# Reshaping a nanobody against an S1 RNA-binding domain

The target was an S1 RNA-binding domain-containing protein from Vulcanisaeta, and the binder was a 112-residue nanobody. Every structure and outcome here was computed, and no affinity was measured.

Target sequence: MMSKREEKVDDIKKNVLTVRVARKELPDIGELVIGTVYRILEHGAYVLLDEYGGLEAYAPINEVVQSWFHDIKDYLRPGQKTVFRVIRVDARRKLVDVSFRKVREEEKKKKS

Starting nanobody: EVQLVESGGGLVQAGGSLRLSCVASGITLSDDLLAWYRQPPGNERDWVATIRGKVPVYADSVKGRFTVSRDNAKNTLYLQMNSLEPEDTATYYCWDSSNDIWGQGTLVTVSS

In silico complex, binder last:
Amino acid sequence: MMSKREEKVDDIKKNVLTVRVARKELPDIGELVIGTVYRILEHGAYVLLDEYGGLEAYAPINEVVQSWFHDIKDYLRPGQKTVFRVIRVDARRKLVDVSFRKVREEEKKKKS
Amino acid sequence: EVQLVESGGGLVQAGGSLRLSCVASGITLSDDLLAWYRQPPGNERDWVATIRGKVPVYADSVKGRFTVSRDNAKNTLYLQMNSLEPEDTATYYCWDSSNDIWGQGTLVTVSS
Repeated sequence: MMSKREEKVDDIKKNVLTVRVARKELPDIGELVIGTVYRILEHGAYVLLDEYGGLEAYAPINEVVQSWFHDIKDYLRPGQKTVFRVIRVDARRKLVDVSFRKVREEEKKKKS
Repeated sequence: EVQLVESGGGLVQAGGSLRLSCVASGITLSDDLLAWYRQPPGNERDWVATIRGKVPVYADSVKGRFTVSRDNAKNTLYLQMNSLEPEDTATYYCWDSSNDIWGQGTLVTVSS
């Protein structure tokens, strides 16, 4: 039986998949992207990249908080749409990693 | 039948080493996020390490002592544990993010 957390994740995925078609298959390293947080884990967060057809990306905990003593849930919430910076692209595996904390407030405003 | 099976646990003295294996059957281990967790007796399950593609991330308590790796040909995730301490005593579980399944666990006991 699915948990309430799993139901919320499915709803978030559904919403992101209605956004516009991606400009290219994968983003570039260093690119600022709009992402919707859909799953929070102890070690990171999954986000869907709105500009990339809901492409799944991952924000490791060290890229959300400066200290791993901090709870990631204090910084990101499921359903939250915000700006991330792409920090890794593995084209063979189609894996994208992003950073929440490596985005300056000026960059966040400009990208929004 | 879809399952993850951990093995390699046992009794070891402090300072010793163990290698845990997590073998998947009925599915292919995710190219996405794979993780090791542990549950110390009477405590909550804690994250230990993740591997995403070729990139590992470790909890601070195990960094420098534990190494996560995978062997795709054997459909197996590994955890090499060195310099074991009594505080490492726990049941160790593997988790596959894409399939959202957990293993049954393998007990590691580190005696002083």

Residues are numbered sequentially along each chain, without an antibody numbering scheme.

The starting nanobody lay across a patch of target strands and loops. In CDR1, Asp32 hydrogen-bonded to target Tyr46, and Leu33 rested against target His43, Tyr46 and Tyr58. In CDR2, Arg52 formed a salt bridge with target Asp97, while Lys54 and Val55 met target Arg93 and Arg88, respectively. Framework residues Tyr37 and Trp47 gathered around target His43, and Trp95 of CDR3 touched target Leu41.

Each round made substitutions in the parent sequence, meaning the best design up to that point.

## Round 1: Gly53Trp

Gly53, in CDR2, only grazed target Arg93 and Leu95. With Gly53Trp applied, predicted binding went up sharply, and the variant became the parent sequence.

The tryptophan lay against target Arg93, which binder Asp31 now touched too. Binder Arg52 and Lys54 were no longer close to the like charges of target Arg88 and Arg93. Both added packing and reduced repulsion may have helped.

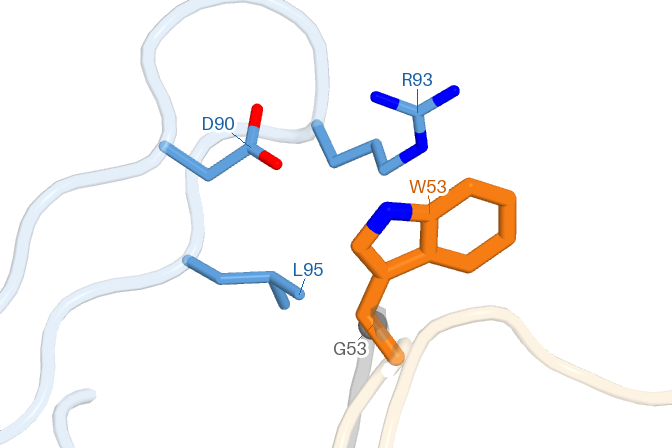
Gly53Trp near target Asp90, Arg93 and Leu95, with the old side chain in gray, the new one in orange and target residues in blue. In every panel, a dashed line is a polar contact in that particular model; a bond that most other predictions lack is treated as absent in the text.

## Round 2: Leu33Ile + Arg52Thr

Binder Leu33 sat against target Tyr46 and Tyr58. Arg52 touched target Tyr58 and Leu95, bonded to the Val96 backbone and paired with Asp97. Given these substitutions, the variant was expected to fall far short of the parent.

No reliable pose emerged. Threonine is too short and uncharged to replace that salt bridge, though isoleucine's branching could also have been a problem.

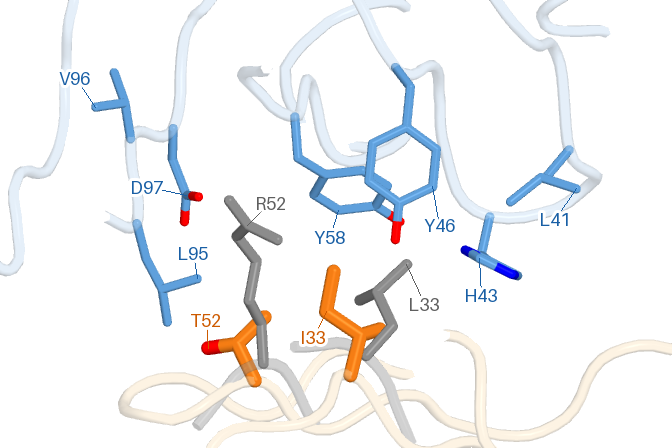
Leu33Ile + Arg52Thr overlaid on the parent's pose, near target Tyr46, Tyr58 and Asp97.

## Round 3: Thr50Asn

Thr50, in CDR2, rested against target His43. Following Thr50Asn, modelled binding was greatly reduced.

Asparagine kept that contact and added hydrogen bonds to target His43 and Tyr58, so the contacts do not explain the loss. Perhaps the bonds failed to repay the cost of stripping water from an amide.

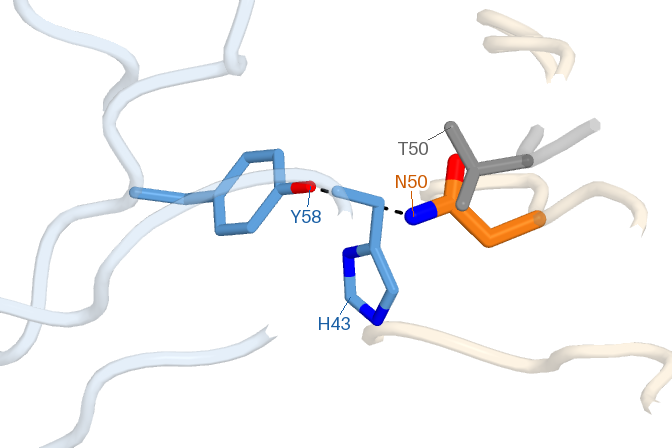
Thr50Asn beside target His43 and Tyr58.

## Round 4: Asp31Leu + Leu33Pro

In CDR1, Asp31 formed a salt bridge with target Arg93, and Leu33 lay against target Tyr46 and Tyr58. The double variant lost much of its predicted affinity.

Its placement on the target was uncertain. Leucine cannot pair with a charge, and proline restricts the backbone and reaches less far, so either could have contributed.

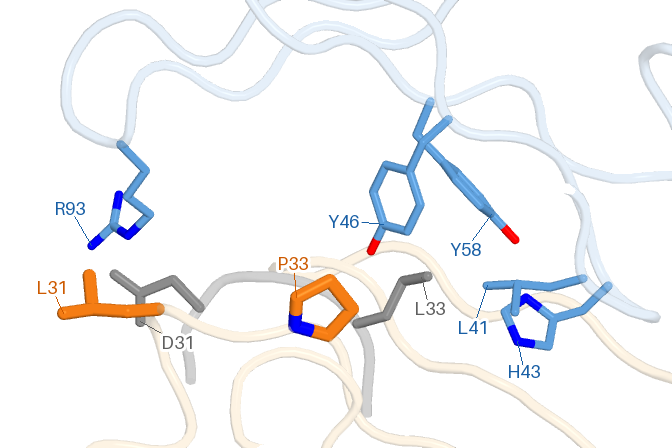
Asp31Leu + Leu33Pro overlaid on the parent's pose, near target Tyr46, Tyr58 and Arg93.

## Round 5: Arg52Tyr + Trp53Gly

Binder Arg52 bonded to target Val96 and Asp97, while Trp53 leaned on target Arg93. When both were replaced, computed binding dropped steeply.

The model found no dependable pose. The pair undid the gain of round 1 and removed the positive partner of target Asp97, and both probably mattered.

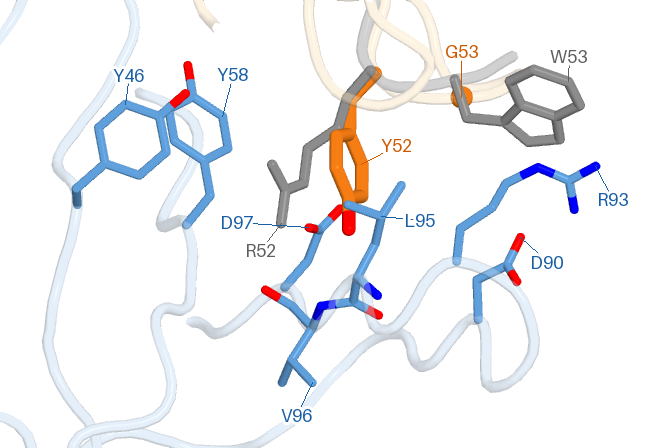
Arg52Tyr + Trp53Gly overlaid on the parent's pose, near target Tyr58, Arg93 and Asp97.

## Round 6: Asp32Ser + Val55Asp

Binder Asp32 hydrogen-bonded to target Tyr46, close to the like charge of Glu56, and Val55 touched target Arg88. Given this pair, the variant was expected to bind far less well than the parent.

There was no trustworthy pose to inspect. Serine may have been too short to reach target Tyr46, and an aspartate at 55, although near Arg88, may have been repelled by target Asp90 and Asp97.

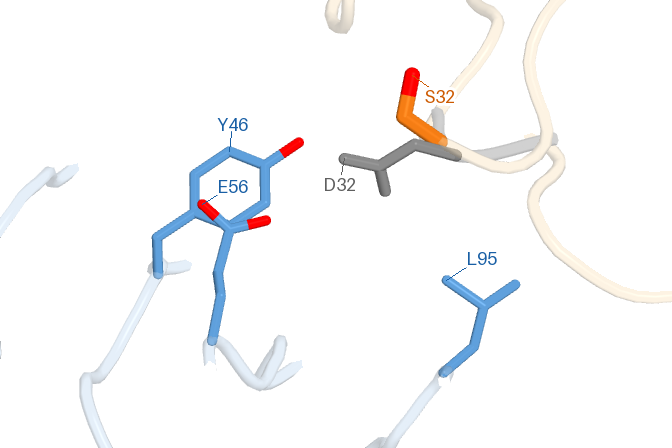
Asp32Ser with target Tyr46, Glu56 and Leu95.

## Round 7: Asp32Met + Val55Trp

The same binder positions changed again: Asp32, bonded to target Tyr46, and Val55, against target Arg88. Following these substitutions, predicted binding was reduced.

Trp55 spread across target Arg88, Val89, Asp90, Leu95 and Asp97. Met32 touched target Leu95 but made no bond to Tyr46, which also lost contact with binder Leu33. The losses around that tyrosine may have outweighed the broader CDR2 contact.

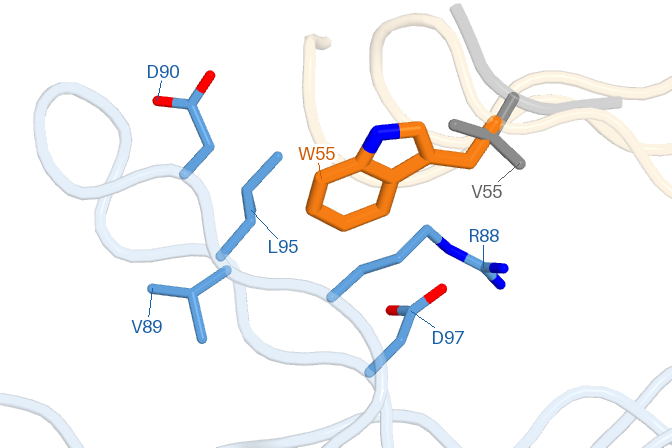
Val55Trp among target Arg88, Val89, Asp90, Leu95 and Asp97.

## Round 8: Asp32Glu

This time binder Asp32, the hydrogen-bond partner of target Tyr46, changed alone. The Asp32Glu variant lost affinity in the prediction.

Glutamate touched target Leu95 and stayed near the negative Glu56, while binder positions 32 and 33 both lost hold of target Tyr46. Since the charge was unchanged, side-chain length seemed to matter here.

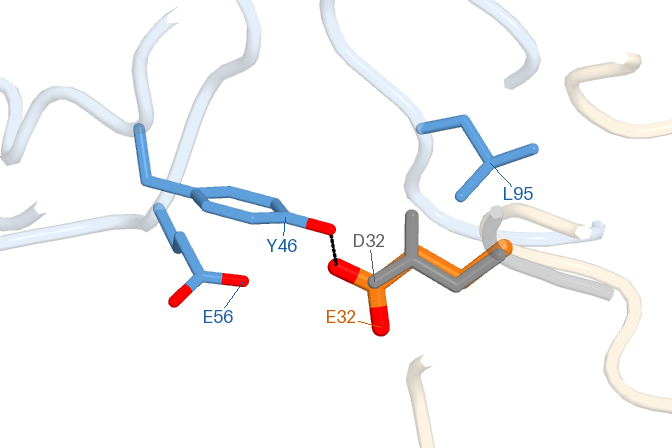
Asp32Glu with target Tyr46, Glu56 and Leu95.

## Round 9: Leu33Arg + Trp53Tyr

Binder Leu33 met target Tyr46 and Tyr58, and Trp53 met target Arg93. With both substitutions applied, predicted binding went down a long way.

No convincing pose was found. A long, charged arginine plausibly fitted poorly where leucine had nestled against aromatic rings, but the smaller ring at 53 was not tested separately.

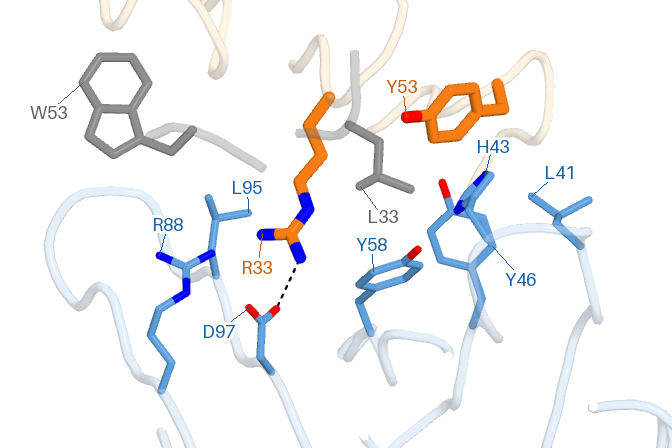
Leu33Arg + Trp53Tyr near target Tyr46, Tyr58 and Leu95.

## Round 10: Asp31Pro + Trp53Gly

Binder Asp31 and Trp53 both contacted target Arg93, the aspartate through a salt bridge. Given these replacements, the variant was expected to fall well below the parent.

Pro31 only brushed target Leu95, Gly53 scarcely reached the target, and binder Arg52 was again near the positive target Arg88. Losing both partners of target Arg93 together was a likely cause.

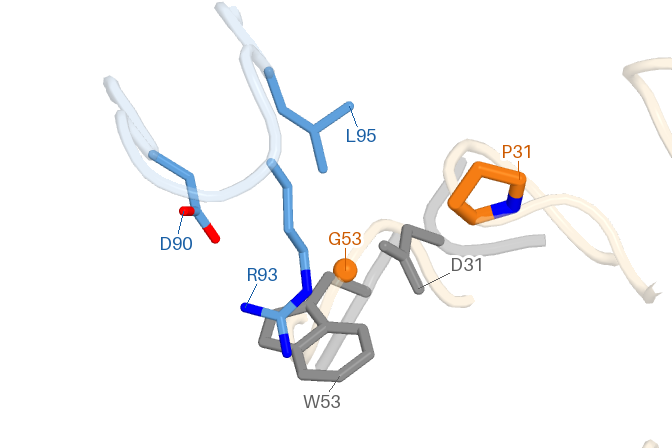
Asp31Pro + Trp53Gly near target Asp90, Arg93 and Leu95.

## Round 11: Val55Leu

Val55, in CDR2, lay against target Arg88. Following Val55Leu, computed binding was weakened.

Leucine reached no additional target residues. Binder Arg52 regained a backbone hydrogen bond to target Arg88 but also came near its positive charge, so the extra bulk may have brought repulsion without useful packing.

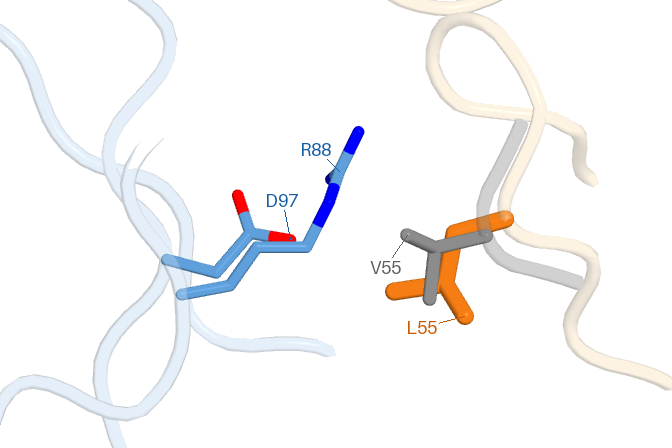
Val55Leu beside target Arg88 and Asp97.

## Round 12: Asp32Asn + Val55Leu

Binder Asp32 bonded to target Tyr46, and Val55 touched target Arg88. This variant lost a great deal of predicted affinity.

Leu55 behaved much as before. Asn32 bonded to target Glu56 and touched Leu95, and target Tyr46 lost its contacts with binder positions 32 and 33. The drop exceeded that of Val55Leu alone, suggesting that holding Tyr46 was worth more than relieving the repulsion from Glu56.

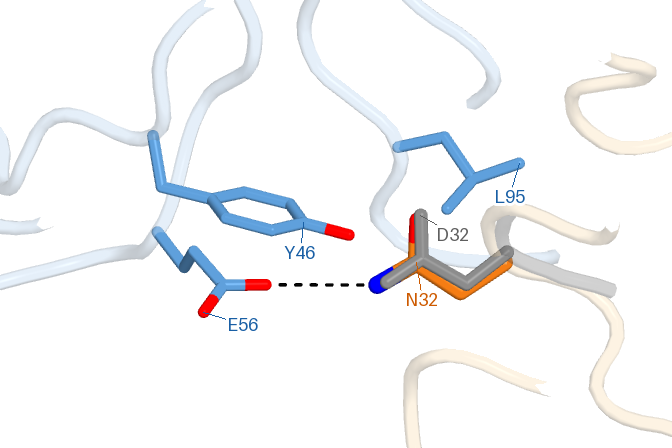
Asp32Asn with target Tyr46, Glu56 and Leu95.

## Round 13: Thr50Pro + Val55Trp

In CDR2, Thr50 touched target His43 and Val55 touched target Arg88. With the pair applied, predicted binding went up, and this became the parent sequence.

Pro50 kept the contact with target His43, while Trp55 covered target Arg88, Val89, Asp90, Leu95 and Asp97. Binder Trp95 also regained target Leu41. Unlike in round 7, the broad indole ring arrived with binder Asp32 intact, which may explain the difference, though proline could share the credit.

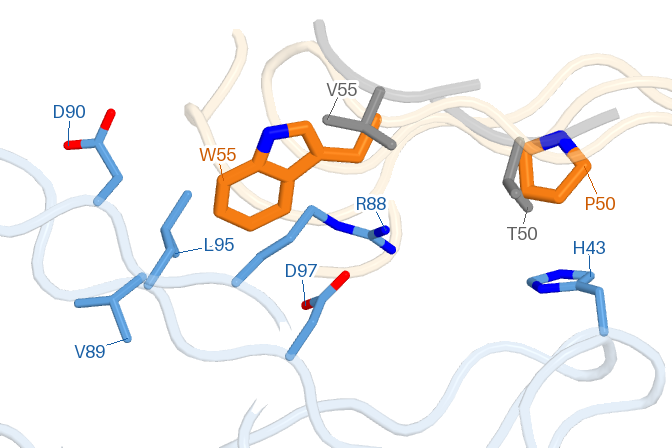
Thr50Pro + Val55Trp with target His43, Arg88, Asp90, Leu95 and Asp97.

## Round 14: Asp31Tyr + Trp55His

Binder Asp31 paired with target Arg93, and Trp55 covered the patch around target Arg88 and Leu95. Given these substitutions, the variant was expected to roughly equal the parent, which was retained.

Tyr31 lay against target Arg93 without a salt bridge, His55 touched only target Arg88, and binder Leu33 lost target Tyr46. The thinner contacts do not explain the tie, although an aromatic ring against arginine might have offset some losses.

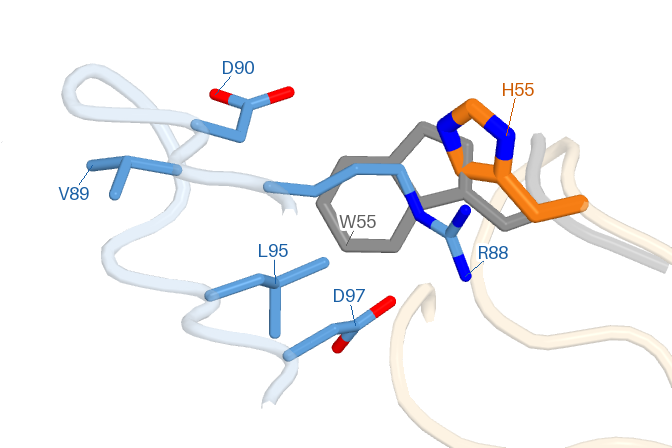
Trp55His near target Arg88, Val89, Asp90, Leu95 and Asp97.

## Round 15: Leu33Tyr + Arg52Lys

Binder Leu33 touched target His43, Tyr46 and Tyr58, while Arg52 bonded to target Val96 and Asp97. Following the double substitution, modelled binding was severely reduced.

The pose could not be established. Lysine keeps the charge but lacks arginine's flat, branched hydrogen-bonding group, and tyrosine may have crowded the target's rings. Their effects could not be separated.

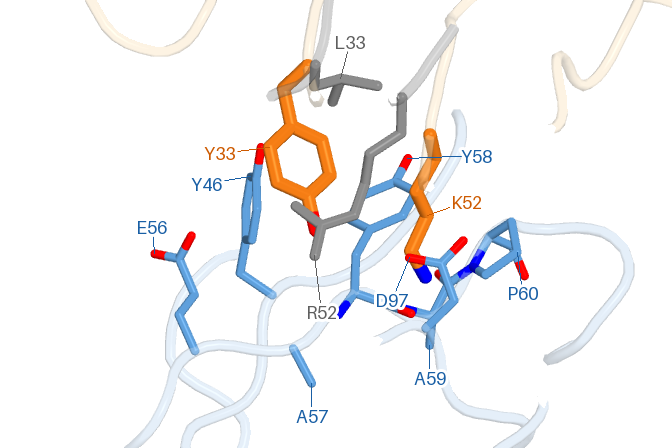
Leu33Tyr + Arg52Lys overlaid on the parent's pose, near target Tyr46, Tyr58 and Asp97.

## Round 16: Trp53Gly + Val57His

In this parent's CDR2, Trp53 hydrogen-bonded to target Asp90 and lay against Arg93 and Leu95. Val57 only skimmed target Pro60, Ile61 and Asn62. The variant gained predicted affinity and became the parent sequence.

Gly53 made little contact, but His57 bonded to the backbone of target His43 and settled against Tyr58 and Pro60. Binder Arg52 added a bond to the target Glu56 backbone and regained Leu95. Histidine was the likelier source of the gain, though it was never tested alone, and Trp55 may have made a large residue at 53 dispensable.

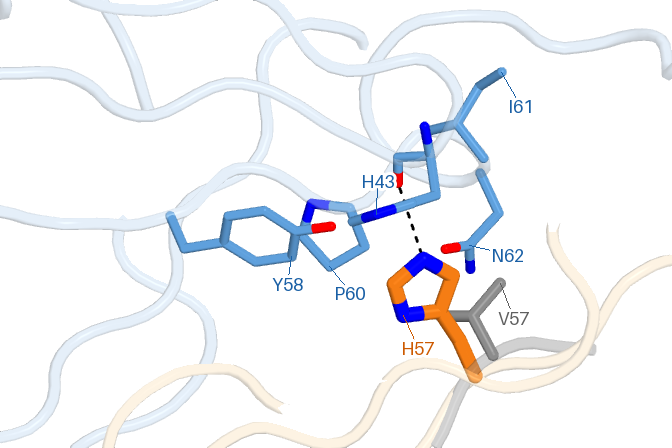
Val57His with target His43, Tyr58 and Pro60.

## Round 17: Arg52Trp

Binder Arg52 now bonded to the backbones of target Glu56 and Val96, touched Tyr58 and Leu95, and paired with Asp97. With Arg52Trp applied, predicted binding fell drastically.

No credible pose remained. This round isolated position 52, and it suggested that aromatic bulk could not replace arginine's charge and hydrogen bonds.

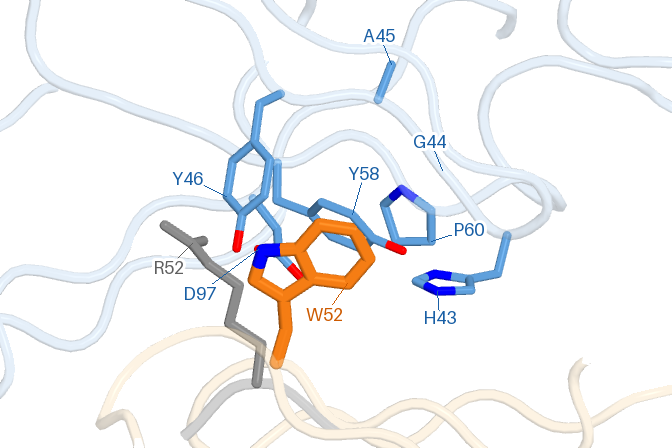
Arg52Trp overlaid on the parent's pose, near target Tyr46, Tyr58 and Asp97.

## What this target wants

The best design came from round 16. It differed from the start by Thr50Pro + Val55Trp + Val57His, with position 53 back to glycine. It was predicted to bind far better than the start, with a confidently modelled interface.

Final nanobody: EVQLVESGGGLVQAGGSLRLSCVASGITLSDDLLAWYRQPPGNERDWVAPIRGKWPHYADSVKGRFTVSRDNAKNTLYLQMNSLEPEDTATYYCWDSSNDIWGQGTLVTVSS

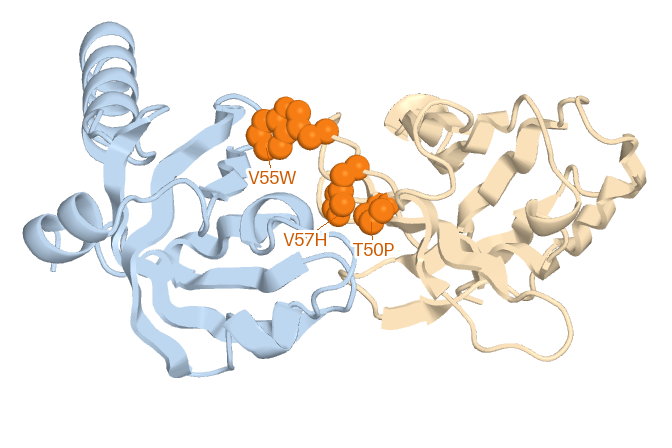
The whole final complex, with the target in pale blue, the binder in pale orange and side chains that differ from the start as orange spheres.

The predictions favor arginine at binder position 52, pairing with target Asp97 and bonding to the nearby backbone. They also favor a short aspartate at 32 to hold target Tyr46, despite the neighboring Glu56. Leucine at 33 suits the aromatic cluster of target His43, Tyr46 and Tyr58, although it was only ever replaced alongside another residue.

Around that core, the favored design has a compact proline at 50 against target His43, tryptophan at 55 across the Arg88 to Asp97 patch, and histidine at 57 against Tyr58 and Pro60. Position 55 has some latitude, since histidine there, paired with tyrosine at 31, held level. Target Arg93 appears to want a partner, such as aspartate or tyrosine at binder 31, while tryptophan at 53 helped early but was not needed in the end.

The predictions argue against replacing binder Arg52, lengthening or neutralizing Asp32, and placing asparagine at 50 or leucine at 55. They also hint that binder Arg52 is best kept away from the like charge of target Arg88.